# Nanobody variants against the glutaredoxin ycf64

The target is the uncharacterized monothiol glutaredoxin ycf64 from Porphyra purpurea.

Target sequence: MDIETKKVIEQILDNNKIVLFMKGSKLMPMCGFSNTAIQILNTLNTDYFTYDILENENIRQAIKEHSSWPTIPQLYINREFVGGADIMLELFEQGELQAQVETLLAA

Starting nanobody, numbered sequentially: EVQLVESGGGLVQPGGSLRLSCAASGFTISKNQMSWVRQAPGKGLEWIGRIYMSGGILYNPSLKSLVTISRDNSKNTLYLQMNSLRAEDTATYYCATYIPAEDGGSRKYWGQGTTVTVSS

Nothing here comes from measurement; every structure and effect is a computed prediction.

## 1. Tyr52Phe

Does binder Tyr52, which touches target Glu80 and hydrogen-bonds to Gln100, need its hydroxyl?

Prediction: Removing it is predicted to be neutral. Phenylalanine keeps the Glu80 contact, suggesting the lost bond matters little. The starting design remains the running best.

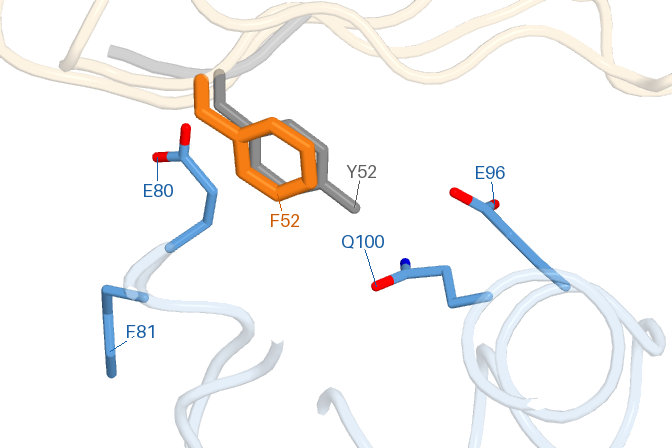
Tyr52Phe, with the old side chain gray, the new one orange, and target residues including Glu80 and Gln100 blue. Dashes in these pictures mark polar contacts in a single prediction; the description keeps to bonds found in a majority of the models.

## 2. Gly104Met

What if binder Gly104, whose backbone hydrogen-bonds to target Thr71, becomes methionine?

Prediction: Binding is predicted to stay about the same. Methionine reaches target Phe33 but the backbone bond disappears, perhaps an even trade.

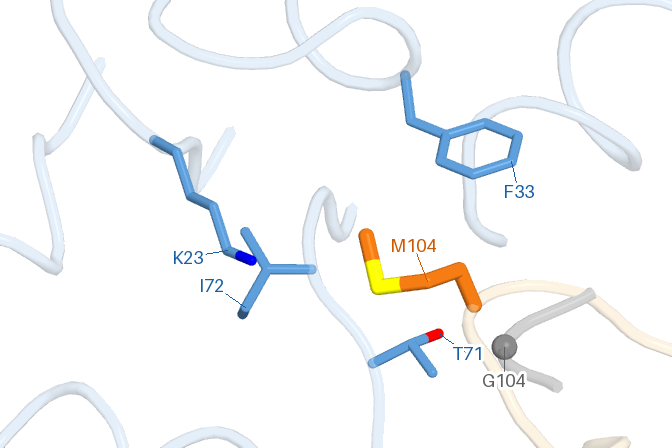
Gly104Met near target Phe33 and Thr71.

## 3. Gly105His

Binder Gly105 only grazes target Trp69 and Asp86. How does histidine fare here?

Prediction: This variant is predicted to bind more weakly. Histidine meets target Phe33, but hydrogen bonds to target Thr71 and Gln100 vanish elsewhere. Its bulk may displace the CDR3 loop.

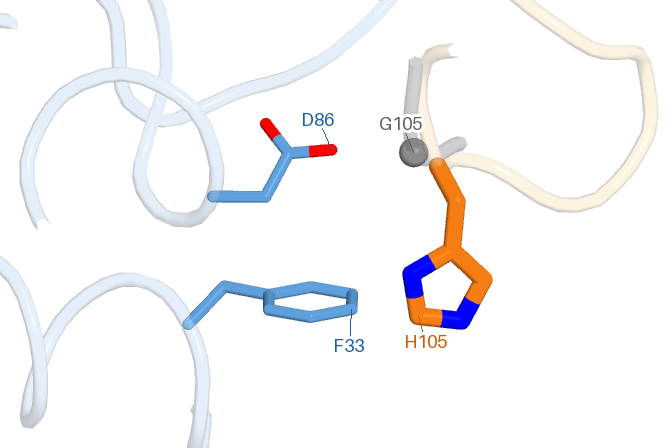
Gly105His near target Phe33 and Asp86.

## 4. Lys31Asp/Gln33Pro/Tyr52Phe/Tyr98His

Binder Lys31 has no steady partner, while Gln33 hydrogen-bonds to target Val82's backbone. Binder Tyr52 contacts target Glu80 and Gln100, and Tyr98 contacts target Ile87 and Glu90. What if all four change?

Prediction: The combination is predicted to be deleterious. No reliable bound arrangement emerges, and no single edit can be blamed.

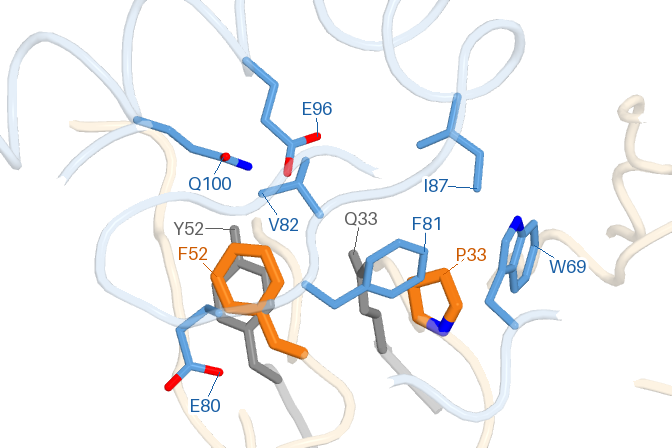
Tyr52Phe and Gln33Pro with target Glu80, Val82 and Gln100.

## 5. Gln33Phe/Tyr52Gly/Ser106Ala/Lys108Arg

Binder Ser106 touches target Trp69 and Ile87 and hydrogen-bonds to Asp86; binder Lys108 forms a salt bridge with target Glu90. What if both change alongside Gln33 and Tyr52, partners of target Val82, Glu80 and Gln100?

Prediction: The net effect is predicted to be neutral, although the binder shifts. Phe33 meets target Val82 and Leu91, Gly52 grazes Glu80, and Ala106 touches Ile87. Arg108 keeps the bridge and adds target Gln94. New contacts may offset the losses, which include binder Arg50's salt bridge to target Glu96.

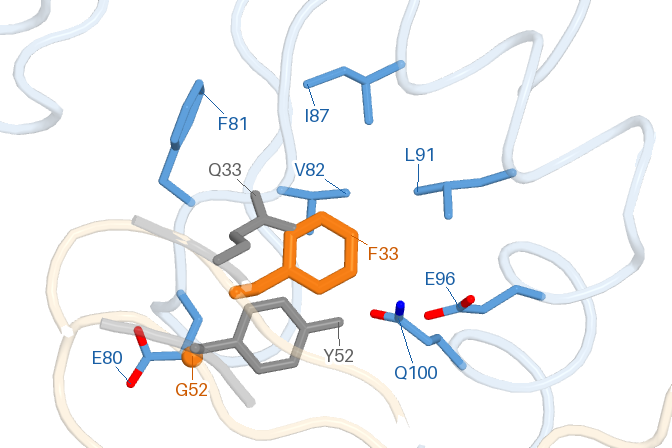
Gln33Phe and Tyr52Gly with target Glu80, Val82 and Leu91.

## 6. Ile99Phe

What does phenylalanine do in place of binder Ile99, which just brushes target Trp69?

Prediction: Little change in binding is predicted. The ring also only brushes Trp69, so its extra surface probably goes unused.

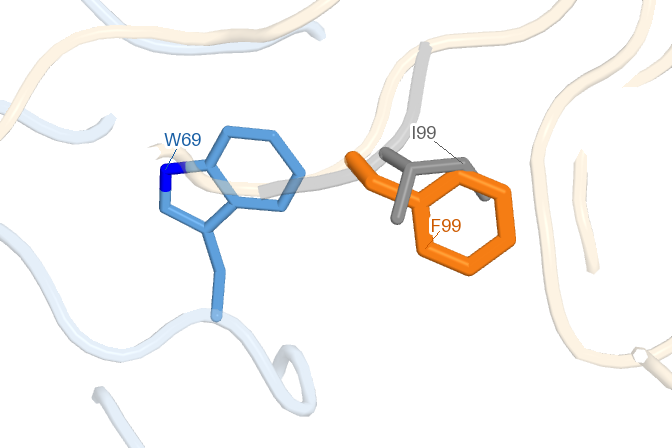
Ile99Phe near target Trp69.

## 7. Leu58His

Binder Leu58, in CDR2, rests against target Gln100. How does histidine compare?

Prediction: The variant is predicted to bind more tightly and becomes the running best. Histidine touches target Ala99 as well as Gln100, and covering more of this helix may contribute.

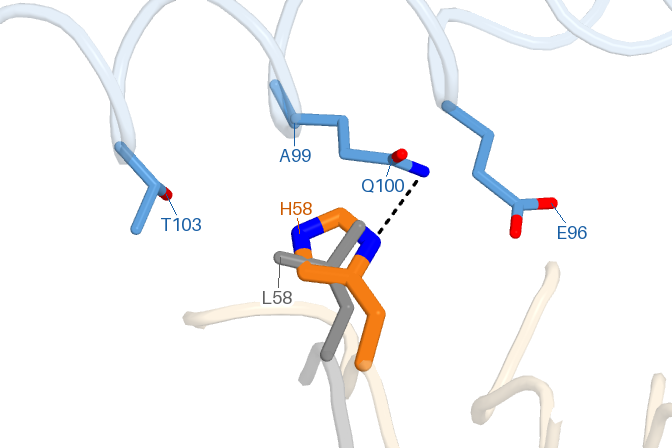
Leu58His near target Ala99 and Gln100.

## 8. Tyr52Phe

Binder Tyr52 now touches target Glu80 and Phe81 and bonds to Gln100. Does its hydroxyl matter in this setting?

Prediction: The edit is again predicted to be neutral. Phenylalanine lies against target Glu80 and Val82, and the hydrogen bond still appears dispensable.

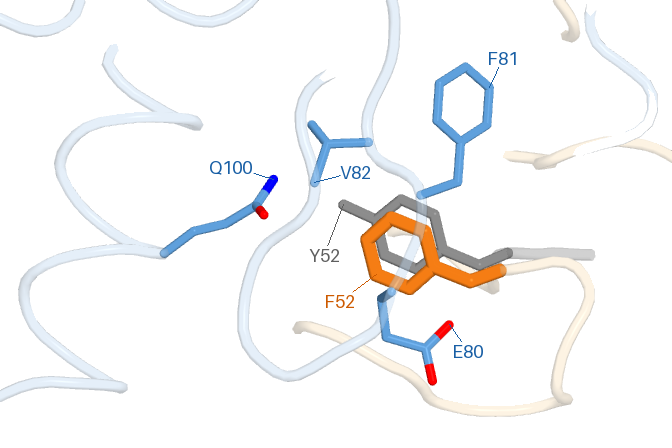
Tyr52Phe near target Glu80, Phe81 and Val82.

## 9. Tyr98Val

What if valine replaces binder Tyr98, which touches target Ile87 and hydrogen-bonds to Glu90?

Prediction: Weaker binding is predicted. Valine keeps the Ile87 contact but offers nothing polar to Glu90, the likely reason for the loss.

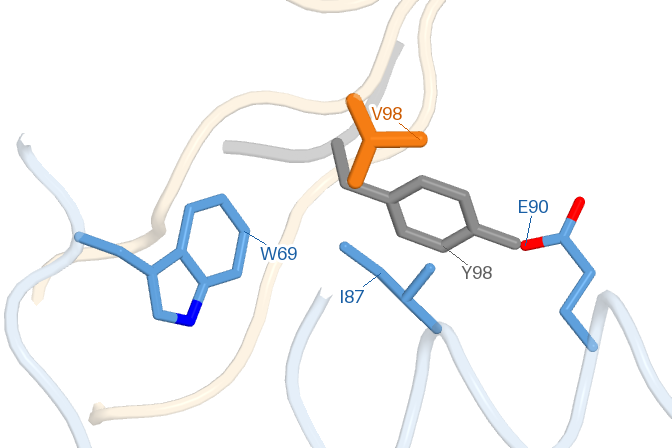
Tyr98Val near target Ile87 and Glu90.

## 10. Met53Asn

Binder Met53 skims target Ser67 and Ser68. What does asparagine change?

Prediction: This edit is predicted to be neutral. Asparagine only skims target Ser67 and Glu80, suggesting a peripheral position. Binder His58 gains hydrogen bonds to target Ala99 and Thr103 without evident benefit.

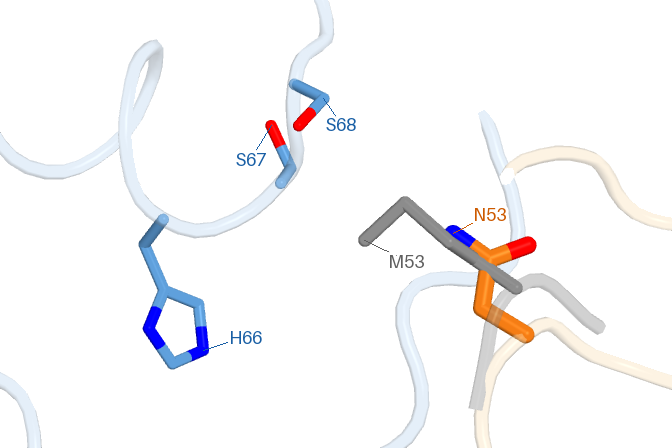
Met53Asn near target Ser67 and Ser68.

## 11. His58Ile

How does isoleucine compare with binder His58, which touches target Ala99 and Gln100?

Prediction: The two are predicted to bind about equally, so histidine stays. Isoleucine touches only Gln100, as leucine did, so contacts alone do not explain this position's preferences.

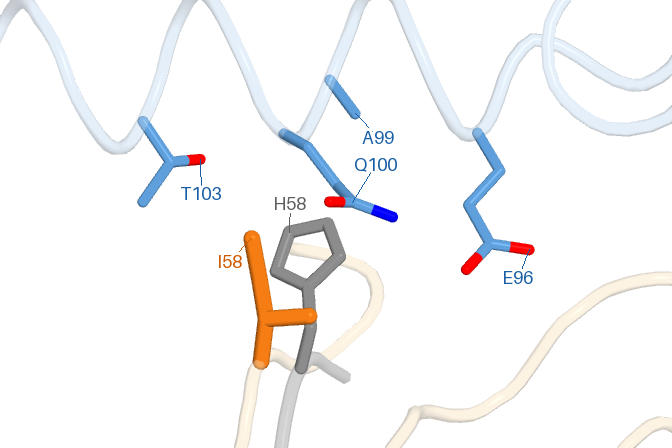
His58Ile near target Ala99 and Gln100.

## 12. Arg50Trp/Met53Gln/Pro100Ile/Gly105Asn

Binder Arg50 pairs with target Glu96, and Pro100 sits against target Trp69 and Pro70. Binder Met53 grazes target Ser67 and Ser68, and Gly105 grazes target Asp86. What follows from replacing all four?

Prediction: The variant is predicted to bind far more weakly, with no dependable pose. Losing the salt bridge or reshaping CDR3 could be responsible, but the effects cannot be separated.

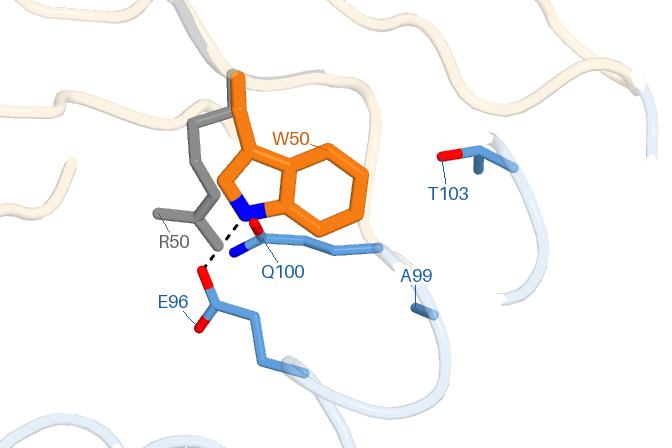
Arg50Trp near target Glu96 and Gln100, with the old binder laid onto the new pose.

## 13. Gln33Phe/His58Tyr/Gly105Ala/Lys108Tyr

Binder Gln33 bonds to target Val82, His58 touches target Ala99 and Gln100, Gly105 grazes target Asp86, and Lys108 pairs with target Glu90. How do these edits fare together?

Prediction: They are predicted to be strongly deleterious, and the binder cannot be placed with confidence. Removing the charge at 108 or crowding position 105 might contribute.

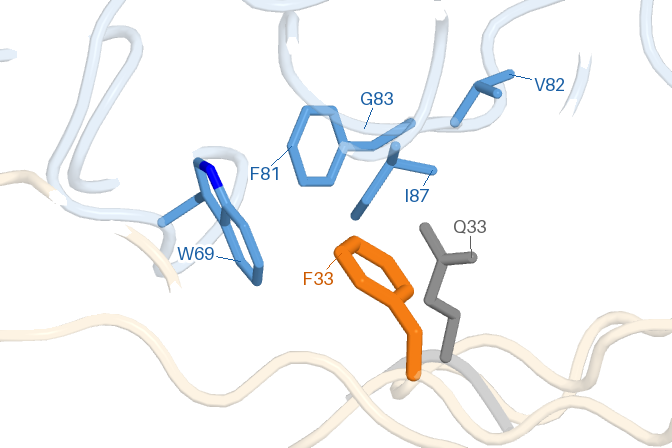
Gln33Phe near target Phe81, Val82 and Ile87.

## 14. His58Phe

What if binder His58, lying against target Ala99 and Gln100, becomes phenylalanine?

Prediction: Tighter binding is predicted, making this the running best. Phenylalanine keeps both contacts and adds target Thr103. The larger, nonpolar ring plausibly suits the methyl groups of alanine and threonine.

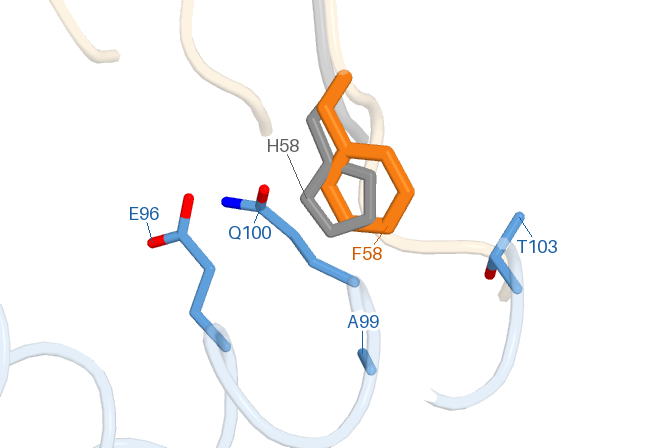
His58Phe near target Ala99, Gln100 and Thr103.

## 15. Asn32Tyr/Tyr52Phe/Gly56Asn/Tyr98His

Binder Asn32 has no steady partner, and Gly56 grazes target Glu80. Binder Tyr52 contacts target Glu80, Phe81 and Gln100, while Tyr98 contacts target Ile87 and Glu90. What does changing all four do?

Prediction: The set is predicted to be slightly beneficial and is carried forward. Tyr32 meets target Trp69, and Asn56 hydrogen-bonds to target Glu80, which Phe52 still touches. His98 retains the Ile87 contact and Glu90 hydrogen bond. The added contacts may explain the gain, though no edit can be credited alone.

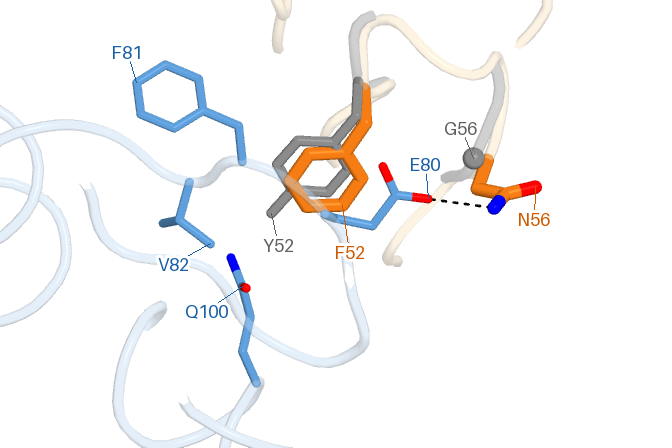
Tyr52Phe and Gly56Asn near target Glu80 and Phe81.

## 16. Phe58Tyr

Binder Phe58 covers target Ala99, Gln100 and Thr103. What does adding a hydroxyl do?

Prediction: The edit is predicted to be deleterious. Tyrosine keeps these contacts and hydrogen-bonds to Thr103 and the backbones of Ala99 and Gln100, while binder Gly104 loses its bond to target Thr71. The new bonds may not repay the cost of stripping water from the hydroxyl.

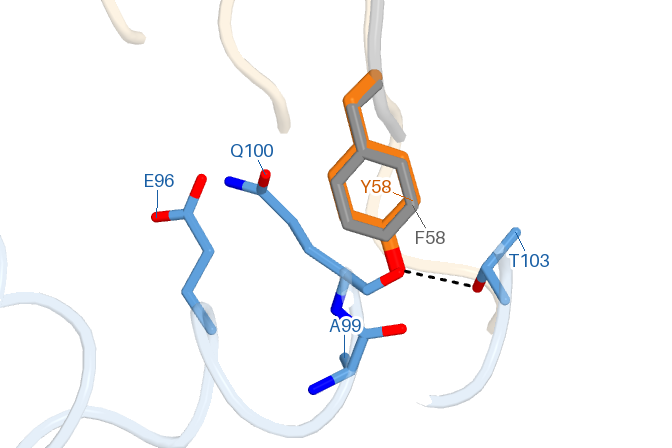
Phe58Tyr near target Ala99, Gln100 and Thr103.

## 17. Lys31Asp/Gln33Pro/Met53Leu/Ile57Val

Binder Lys31 and Ile57 lack steady partners, Gln33 bonds to target Val82, and Met53 touches target Ser67. What if they change together?

Prediction: The set is predicted to be neutral and is not kept. Asp31 grazes target Ser67, Leu53 touches it, and Val57 stays unengaged. Pro33 only brushes target Phe81 and Val82, so the glutamine's bond seems expendable here. Every edit of variant 4 is present, suggesting their effect depends on the surrounding sequence.

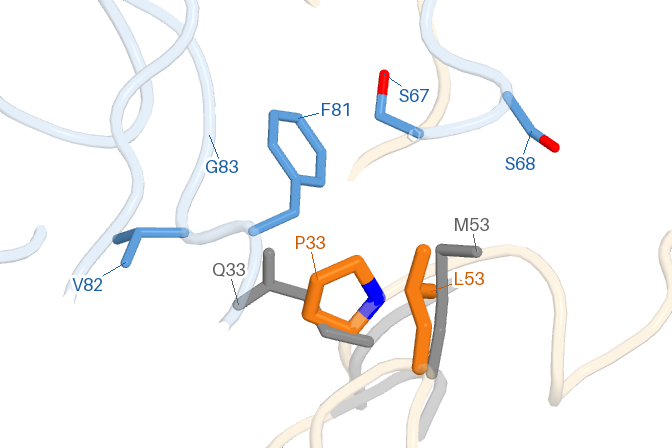
Gln33Pro and Met53Leu near target Ser67, Phe81 and Val82.

## What does this target want from a binder?

The overall best is variant 15, predicted to bind far more tightly than the start. It carries Asn32Tyr/Tyr52Phe/Gly56Asn/Leu58Phe/Tyr98His.

Final sequence: EVQLVESGGGLVQPGGSLRLSCAASGFTISKYQMSWVRQAPGKGLEWIGRIFMSGNIFYNPSLKSLVTISRDNSKNTLYLQMNSLRAEDTATYYCATHIPAEDGGSRKYWGQGTTVTVSS

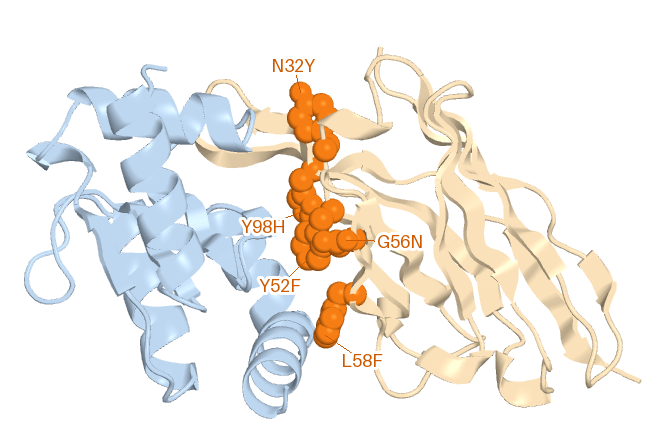
The final complex, with the target pale blue, the binder pale orange, and side chains that differ from the start as orange spheres.

The predictions most clearly favor phenylalanine at binder position 58, against the target helix bearing Ala99, Gln100 and Thr103. At binder position 98 they favor tyrosine or histidine, which touch target Ile87 while hydrogen-bonding to Glu90.

In the modelled interface, the target's acidic residues meet positive or polar binder side chains: Glu96 meets Arg50, Glu90 meets Lys108, Asp86 meets Ser106, and Glu80 meets Ser54 and Asn56. Binder Tyr32 and Pro100 cover target Trp69. None of these binder residues is tested alone, so their individual importance is uncertain.

Binder positions 52, 53, 99 and 104 tolerate the single edits tried. The predictions disfavor histidine at 105, valine at 98 and tyrosine in place of Phe58, and extra hydrogen bonds do not reliably bring tighter predicted binding.